Substitutions in an antibody Fv against a bacterial DUF306 domain-containing protein

Target sequence: MGRGTGDPPINEAWHVVYLAGHPLPRLPNGRVPALRLDGESVRVSGFTGCNRLGGSYLLAGDSLEFIGLTTTRMACSQPGASVEMVLMQNLESVSHWRRKGKELELLDAKGALLVRLAPAEEEKPSS

Starting Fv, with each chain numbered sequentially from its first residue: VH: EVQLQQSGPELVQPGASVKISCKTSGYNFLVKGSHWVKQSHGKSLEWIGGILPALDLTSYKQSFKDKATLTVDKSSSTAYMELNSLTSEDSAVYYCATQRLAYWGQGTLVTVSA VL: DILLTQSPAILSVSPGERVSFSCRASQSIDNALHWFQQRINGSPRLLIEYATNLHSGIPSRFSGSGSGTDFTLTINSVESEDIADYYCQQSYDIPWTFGSGTKLEIK

The predicted pose of the binder on its target:
């Protein structure tokens, strides 16, 4: 009871704002690492700071597990390469989720905070 | 084996600065980072801040933002904390520790003389 | 800032006795509560992380319990080497904070 209370974190756009114990600032190119869990396809998609990521997820109550996470293979400059490495390592350890205000927190099996996400503005179409 | 070796004790004048080192080994310092803790009067423990070298990110307790500066030397896996504008209230033992405070250095005594 | 209140300030017990240390948080911190031991002239040593998880190399006589606001560290059979100060610490929010400690004395 309790820790995953609130609506499941599906069909929402999320920006990574905290990673590995620290607030995560915007990257030099202005892009922000991002995640979205699609409720219909049960797929996760997003941006690592360098590459697009994709995979599947299992969600049950307050439990959340990402499965088969992969990225595209663009060459990464810093800091994008480091952000991608740290983010992907932490996502592999996600075991639970909870809401904290408007934010989403992803936790490992012990309850350690791995990633915090804030709601993202709907991305406007671009050319 | 995880090890954190801190620089030795410091006796300093009020108004001066001091820079404490913390050489790490046995863990992935660049990705896991380090934290610093102040222990006043031999009992009170106070988190100062932490640094994640891979992303060049720091976080500070608000009261330490103008007192402490955390830096790293990535090539030697060494963390540093500089304390500026020292007063008697800064006299304490200062510890470095790993991510999640799992392993600690031996501590560095800083004494600010009158 | 999240306040952690430890009680009592001093525990005095005989070898072999069971002892419990209390830590109360000023708000719910889920399970983000950790326990440390500090022997005289020593550095803090992590005993229990995330309320119940025994840290590597810590004797099994140490255990932790609780969640939310009330947390307990227990030594099921105190040994003379357990003479130390014991601190709780929360990692739920920045700044991380510590309790004021409980001193364990052995008769």
């Amino acid at each position: 009871m309790g820790r995953g209370t609130g609506d499941p974190p599906i069909n929402e756009a999320w920006h990574v704002v905290y990673l590995a114990g620290h607030p995560l600032p915007r990257l030099p190119n202005g892009r922000v690492p991002a995640l979205r869990l699609d409720g219909e396809s049960v797929r996760v998609s997003g941006f690592t700071g360098c590459n697009r990521l994709g995979g599947s997820y299992l969600l049950a109550g307050d439990s959340l597990e990402f499965i088969g996470l992969t990225t595209t293979r663009m060459a990464c400059s810093q800091p994008g390469a480091s952000v991608e490495m740290v983010l992907m390592q932490n996502l592999e350890s996600v075991s639970h989720w909870r809401r904290k205000g408007k934010e989403l927190e992803l936790l490992d099996a012990k309850g350690a905070l791995l990633v915090r996400l804030a709601p993202a503005e709907e991305e406007k179409p671009s050319s | 084996e995880v090890q954190l070796q801190q620089s030795g004790p410091e006796l300093v004048q009020p108004g001066a600065s001091v820079k404490i080192s913390c050489k790490t080994s046995g863990y992935n310092f660049l990705v896991k980072g380090s934290h610093w803790v102040k222990q006043s009067h031999g009992k009170s423990l106070e988190w100062i801040g932490g640094i994640l070298p891979a992303l060049d990110l720091t976080s500070y307790k608000q009261s330490f933002k103008d007192k402490a500066t955390l830096t790293v030397d990535k090539s030697s896996s060494t963390a540093y904390m500089e304390l500026n504008s020292l007063t008697s209230e800064d006299s304490a033992v200062y510890y470095c520790a790993t991510q999640r405070l799992a392993y600690w250095g031996q501590g560095t005594l800083v004494t600010v003389s009158a | 800032d999240i306040l952690l209140t430890q009680s009592p300030a001093i525990l005095s017990v005989s070898p072999g006795e069971r002892v419990s240390f209390s830590c109360r948080a000023s708000q719910s911190i889920d399970n983000a509560l950790h326990w440390f031991q500090q022997r005289i002239n020593g550095s803090p040593r992590l005993l229990i992380e995330y309320a119940t998880n025994l840290h590597s190399g810590i004797p099994s006589r140490f255990s932790g319990s609780g969640s939310g606001t009330d947390f307990t560290l227990t030594i099921n059979s105190v040994e003379s080497e357990d003479i130390a100060d014991y601190y709780c610490q929360q990692s739920y929010d920045i700044p991380w904070t510590f309790g004021s400690g409980t001193k364990l004395e052995i008769k």

All structures and binding outcomes here come from a prediction model, not from measurement.

1. When light-chain Y50N is introduced into the starting design, predicted binding is greatly weakened. In CDR-L2, Y50 lies against target K110, G111 and A112, where a loop runs into a strand. With asparagine, the model cannot place the Fv reliably. A small amide probably cannot replace the broad ring that covers this stretch. The starting Fv remains the working design.

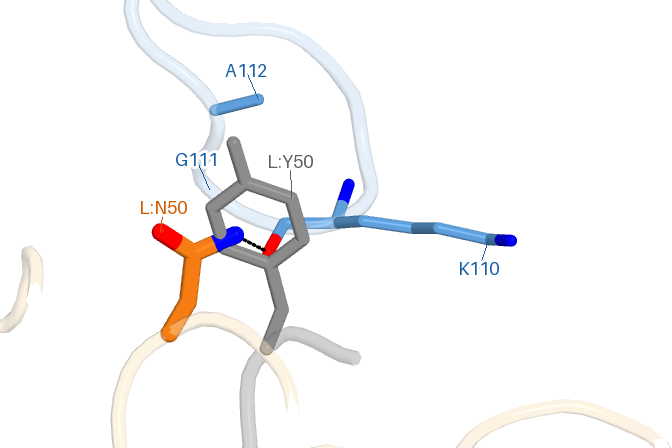
Light-chain Y50N beside target K110, G111 and A112, with the old side chain in gray, the new one in orange and target residues in blue. Only one of the repeated predictions is pictured each time, with dashes for its possible hydrogen bonds; the text goes by what most predictions agree on, which may be fewer bonds.

2. The model places heavy-chain G33N far above the working design. The CDR-H1 glycine has no consistent target contact, whereas asparagine hydrogen-bonds to both the backbone of target A20 and to H22. Heavy-chain V31 also picks up a contact with target Q89. An amide can donate and accept hydrogen bonds, which likely suits the polar groups on this loop. G33N joins the working design.

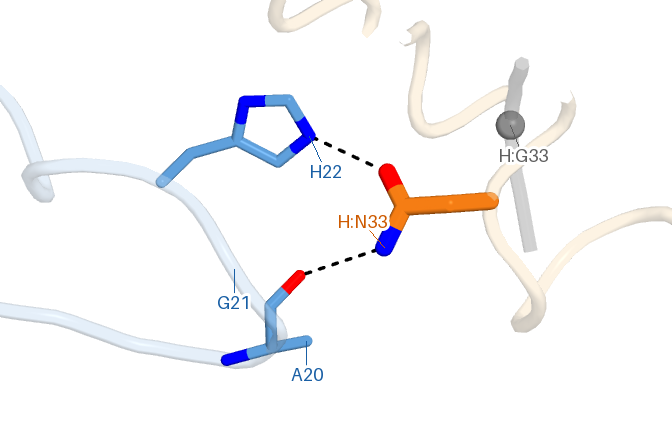
Heavy-chain G33N with target A20, G21 and H22.

3. For heavy-chain A54S, the predicted change in binding is a decrease. This CDR-H2 residue hydrogen-bonds through its backbone to target S82 both before and after, so the contacts do not explain the loss. A hydroxyl may be less welcome than a plain methyl near target M85 and V86. Alanine stays.

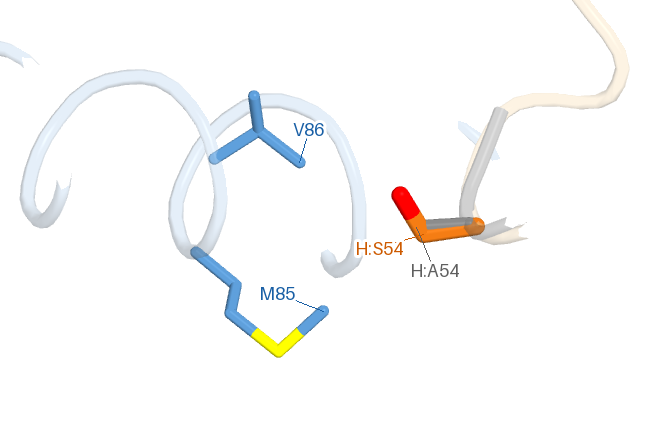
Heavy-chain A54S with target M85 and V86.

4. Heavy-chain N33T brings a large loss in predicted complex formation. Threonine keeps the hydrogen bond to target H22 but not the one to the A20 backbone, and light-chain N31 loses its bond to the backbone of target K110. The shorter, branched side chain seems unable to serve both partners on the loop. N33 is retained.

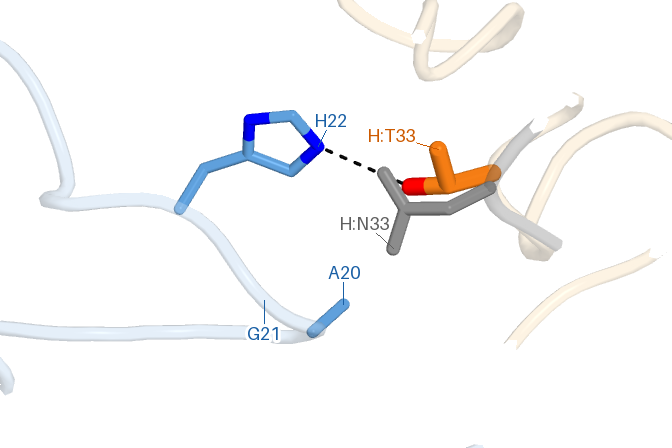
Heavy-chain N33T with target A20, G21 and H22.

5. With heavy-chain N33L, the computed result is a large loss relative to the working design. Leucine resembles asparagine in size and shape, but its side chain cannot hydrogen-bond to target A20 or H22, and no dependable binding arrangement emerges. Filling the space is apparently not enough, and the substitution is dropped.

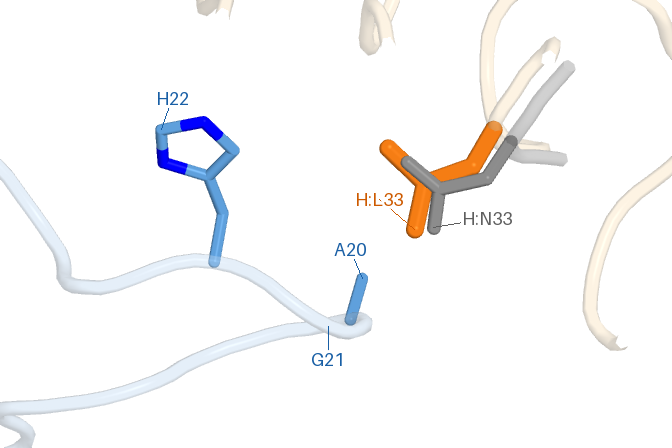
Heavy-chain N33L with target A20, G21 and H22.

6. Introducing light-chain I29V leaves predicted binding essentially unchanged. Neither residue at this CDR-L1 position makes lasting contact with the target, so trimming one carbon plausibly matters little. The working design keeps isoleucine.

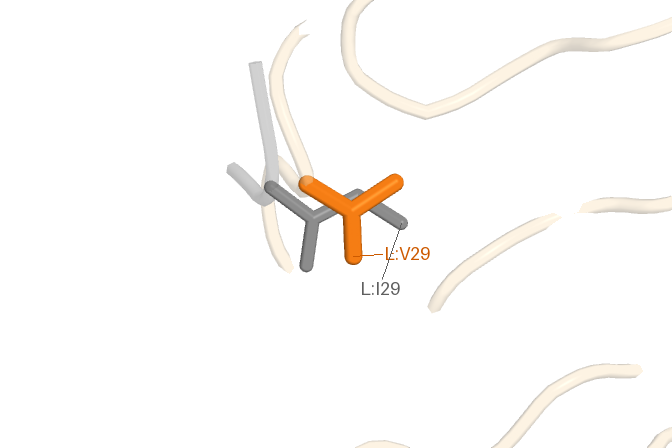
Light-chain I29V, with no target residue near enough to be drawn.

7. A candidate combining heavy-chain L57A and T58Y with light-chain E49D is predicted to fall below the working design. In CDR-H2, L57 rests against target H22 and P25, while alanine reaches only H22. Position 58 just grazes H22 as either residue, and the framework aspartate preserves the glutamate's packing and salt bridge with target K110. Losing the proline contact is a plausible cause, but the three substitutions are not separated here. None is kept.

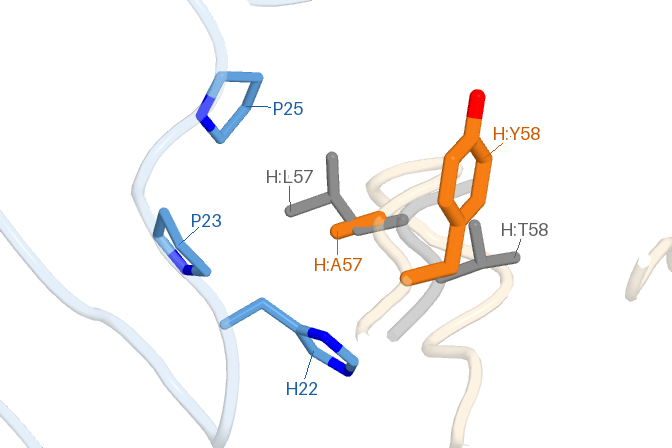
Heavy-chain L57A and T58Y with target H22, P23 and P25.

8. For heavy-chain N33Q, T58S and S59H together, the model reports a decrease in binding. Glutamine still bonds to the target A20 backbone and lies along A20, G21 and H22, but lacks the hydrogen bond to H22. Histidine at 59 likewise touches H22 where serine had bonded to it, and position 58 remains marginal. Heavy-chain L57 gains a backbone hydrogen bond to H22. Trading side-chain hydrogen bonds for packing may be the cost, though no single substitution can be blamed. The working design stands.

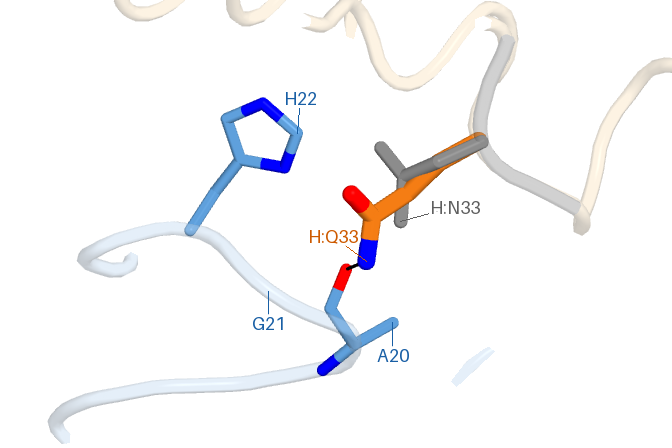
Heavy-chain N33Q with target A20, G21 and H22.

9. Heavy-chain Q99L yields a gain in predicted complex formation. Neither glutamine nor leucine at this CDR-H3 position holds a contact with the target, so the interface offers no direct explanation. Leucine might help the Fv's own packing or steady the loop. Q99L is carried forward.

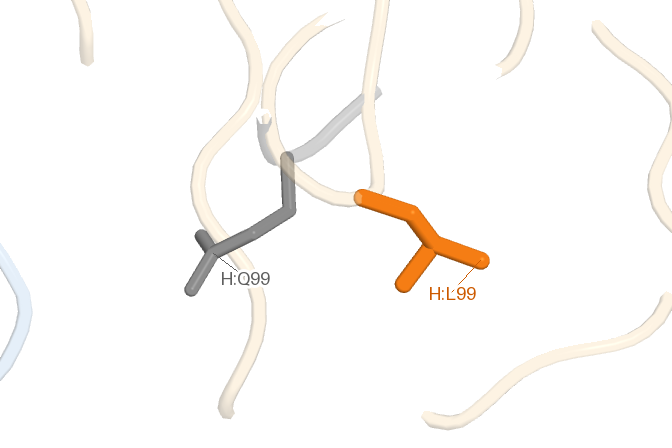
Heavy-chain Q99L, with no target residue within drawing range.

10. The computed result for heavy-chain N33I is a loss relative to the working design. Isoleucine touches target G21 but gives up the hydrogen bonds to A20 and H22. Nearby, heavy-chain N28 bonds to target Q89, and heavy-chain L30 and V31 meet target M85 and V86, respectively. Meanwhile heavy-chain L52 loses target H22, heavy-chain L55 loses target V86, and light-chain N31 loses its bond to the target K110 backbone. The new helix contacts apparently do not make up for what is lost, so asparagine stays.

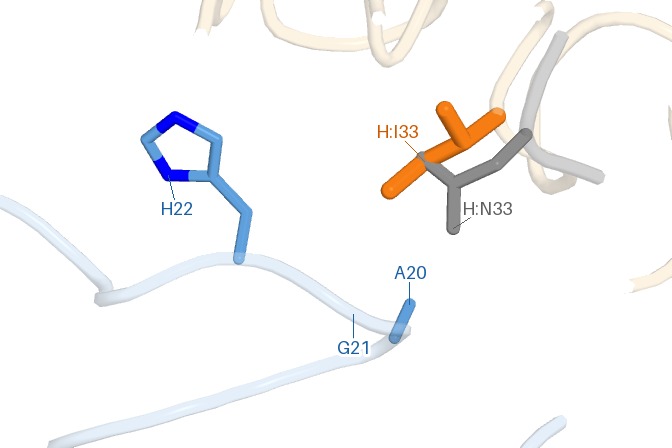
Heavy-chain N33I with target A20, G21 and H22.

11. When heavy-chain L55Q goes into the working design, predicted binding is sharply weakened. This CDR-H2 leucine nestles against S82, V83 and V86 on the target helix, and with glutamine the model finds no convincing complex. Burying a polar amide against the valines would probably be costly. Leucine is retained.

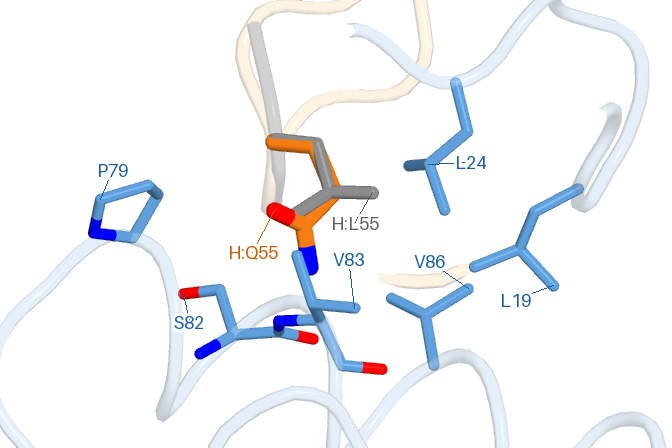
Heavy-chain L55Q, overlaid on the earlier design's pose, with target L19, L24, P79, S82, V83 and V86.

12. The model puts heavy-chain L57G below the working design. Leucine's packing against target H22 and P25 gives way to a backbone hydrogen bond to H22. Heavy-chain S59 gains a bond to the target G21 backbone, while light-chain E49 stops packing against target K110. As in the candidate containing L57A, the P25 contact disappears, which suggests that this position needs enough hydrophobic bulk to reach the proline. L57 stays.

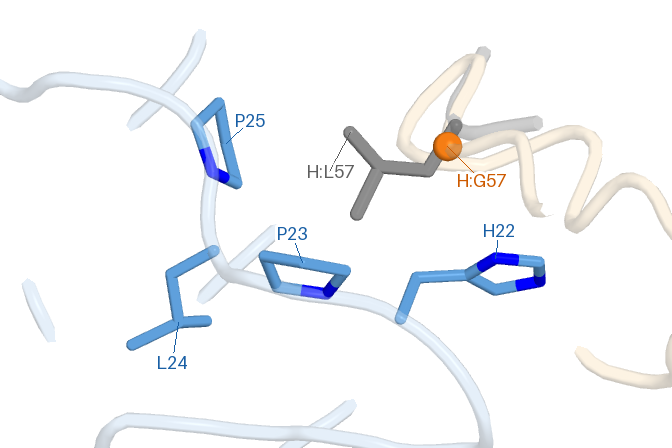
Heavy-chain L57G with target H22, P23, L24 and P25.

13. For heavy-chain G50N and R100V combined with light-chain Y50L, predicted binding decreases. Heavy-chain position 50 only brushes target H22 either way. In CDR-H3, R100 touches target A112 but sits near the like charge of K110, whereas valine packs against both. Light-chain L50 keeps target K110 and G111 but misses A112, which tyrosine covers.

Elsewhere, heavy-chain L52 gains target A20, and light-chain Y92 and D93 form a backbone hydrogen bond and a salt bridge, respectively, with target K100. Heavy-chain V31 loses target M85, heavy-chain A54 its bond to target S82, and light-chain D30 its salt bridge to target R98. The smaller light-chain side chain may contribute, in line with Y50N, but this candidate cannot isolate it. All three substitutions are discarded.

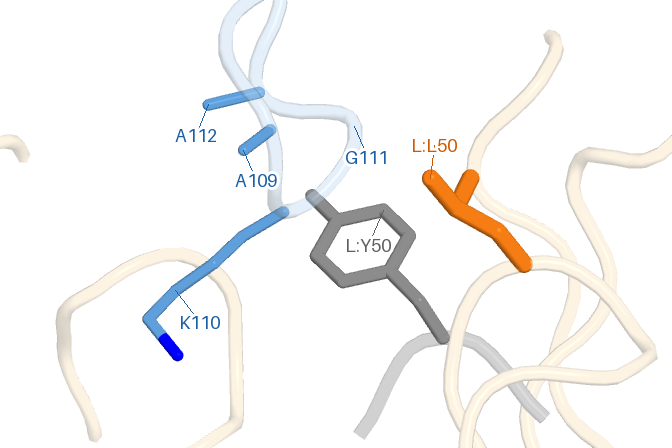
Light-chain Y50L with target A109, K110, G111 and A112.

14. Heavy-chain R100N makes no appreciable difference to predicted complex formation. Asparagine has no persistent target contact, so both the packing on target A112 and the unfavorable closeness to K110 go away. These effects may cancel. The salt bridge that R100 makes with target D108 in the starting Fv is already absent from the working design. Arginine is kept.

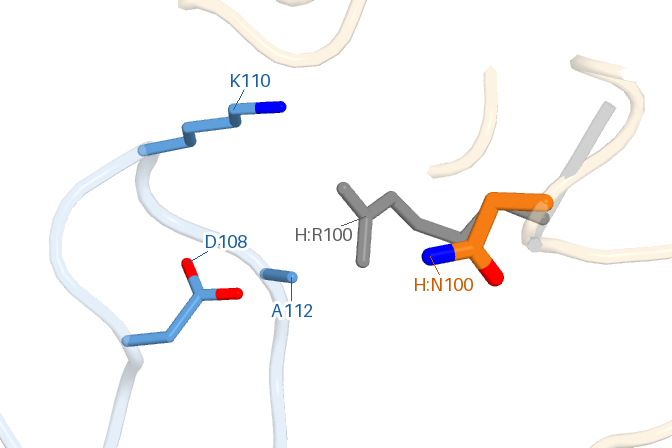
Heavy-chain R100N with target D108, K110 and A112.

15. With heavy-chain K32N plus light-chain Y92E and I94R, the computed result is a gain over the working design. Heavy-chain position 32 stays clear of the target. In CDR-L3, Y92 packs against and hydrogen-bonds to target K100, whereas glutamate forms salt bridges with both R98 and K100. Light-chain I94 has no regular contact, but arginine reaches the target G21 backbone with a hydrogen bond. Heavy-chain L52 gains target A20, and heavy-chain V31 loses target Q89. An acid facing a basic pair and a long donor reaching the loop both make chemical sense, but the credit belongs to the set. All three enter the working design.

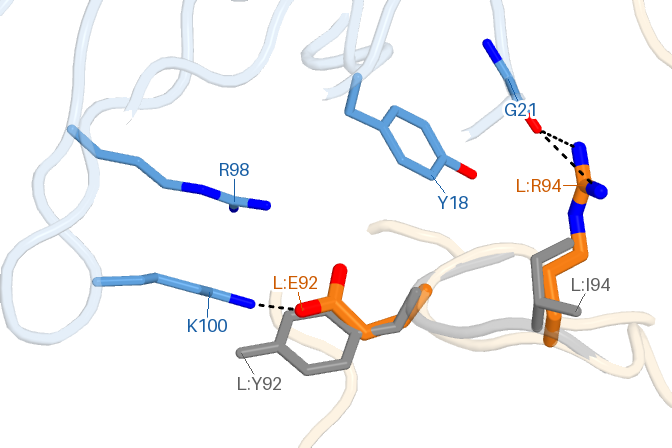
Light-chain Y92E and I94R with target Y18, G21, R98 and K100.

16. Introducing heavy-chain L55R greatly weakens predicted binding. Where leucine fits against target S82, V83 and V86, arginine leaves the model without a trustworthy placement of the Fv. Taken with L55Q, this suggests that the largely hydrophobic patch is a poor home for longer polar or charged side chains. L55 stays.

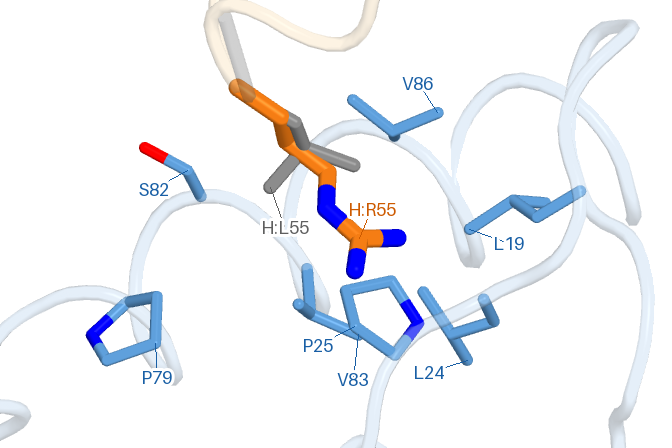
Heavy-chain L55R, superimposed on the earlier design's pose, with target L19, L24, P25, P79, S82, V83 and V86.

The best design overall is candidate 15, carrying heavy-chain K32N, G33N and Q99L and light-chain Y92E and I94R. It is predicted to bind far better than the starting Fv, and its interface is modelled with confidence.

Final sequence: VH: EVQLQQSGPELVQPGASVKISCKTSGYNFLVNNSHWVKQSHGKSLEWIGGILPALDLTSYKQSFKDKATLTVDKSSSTAYMELNSLTSEDSAVYYCATLRLAYWGQGTLVTVSA VL: DILLTQSPAILSVSPGERVSFSCRASQSIDNALHWFQQRINGSPRLLIEYATNLHSGIPSRFSGSGSGTDFTLTINSVESEDIADYYCQQSEDRPWTFGSGTKLEIK

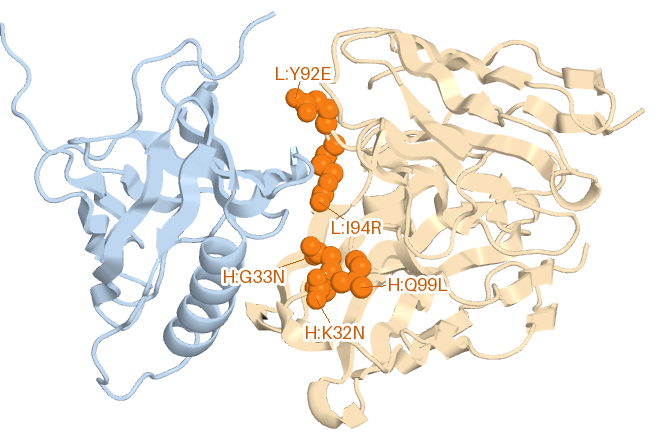
The final complex, with the target in pale blue, the Fv in pale orange and side chains that differ from the start as orange spheres.

At the target's A20 to P25 loop, the predictions favor well-placed hydrogen bonds flanked by hydrophobic packing. Heavy-chain N33 bonds to both A20 and H22, which none of the alternatives tried achieves. Heavy-chain S59 also bonds to H22, light-chain R94 reaches the G21 backbone, and heavy-chain L52 and L57 supply the packing. On the target helix, the predictions favor nonpolar side chains, especially heavy-chain L55 against V83 and V86, with heavy-chain A54 alongside and L30 and V31 on target M85.

Across target K110 to A112, they favor the aromatic ring of light-chain Y50, with light-chain E49 pairing with the lysine and N31 bonding to its backbone. Acidic light-chain D30 faces target R98, and E92 faces both R98 and K100, although E92 is only tested in combination. Away from the interface, heavy-chain L99 is favored for reasons the contacts do not reveal. The predictions argue against replacing heavy-chain N33, adding polarity at heavy-chain 54 or 55, shrinking heavy-chain L57, or giving up the ring at light-chain 50.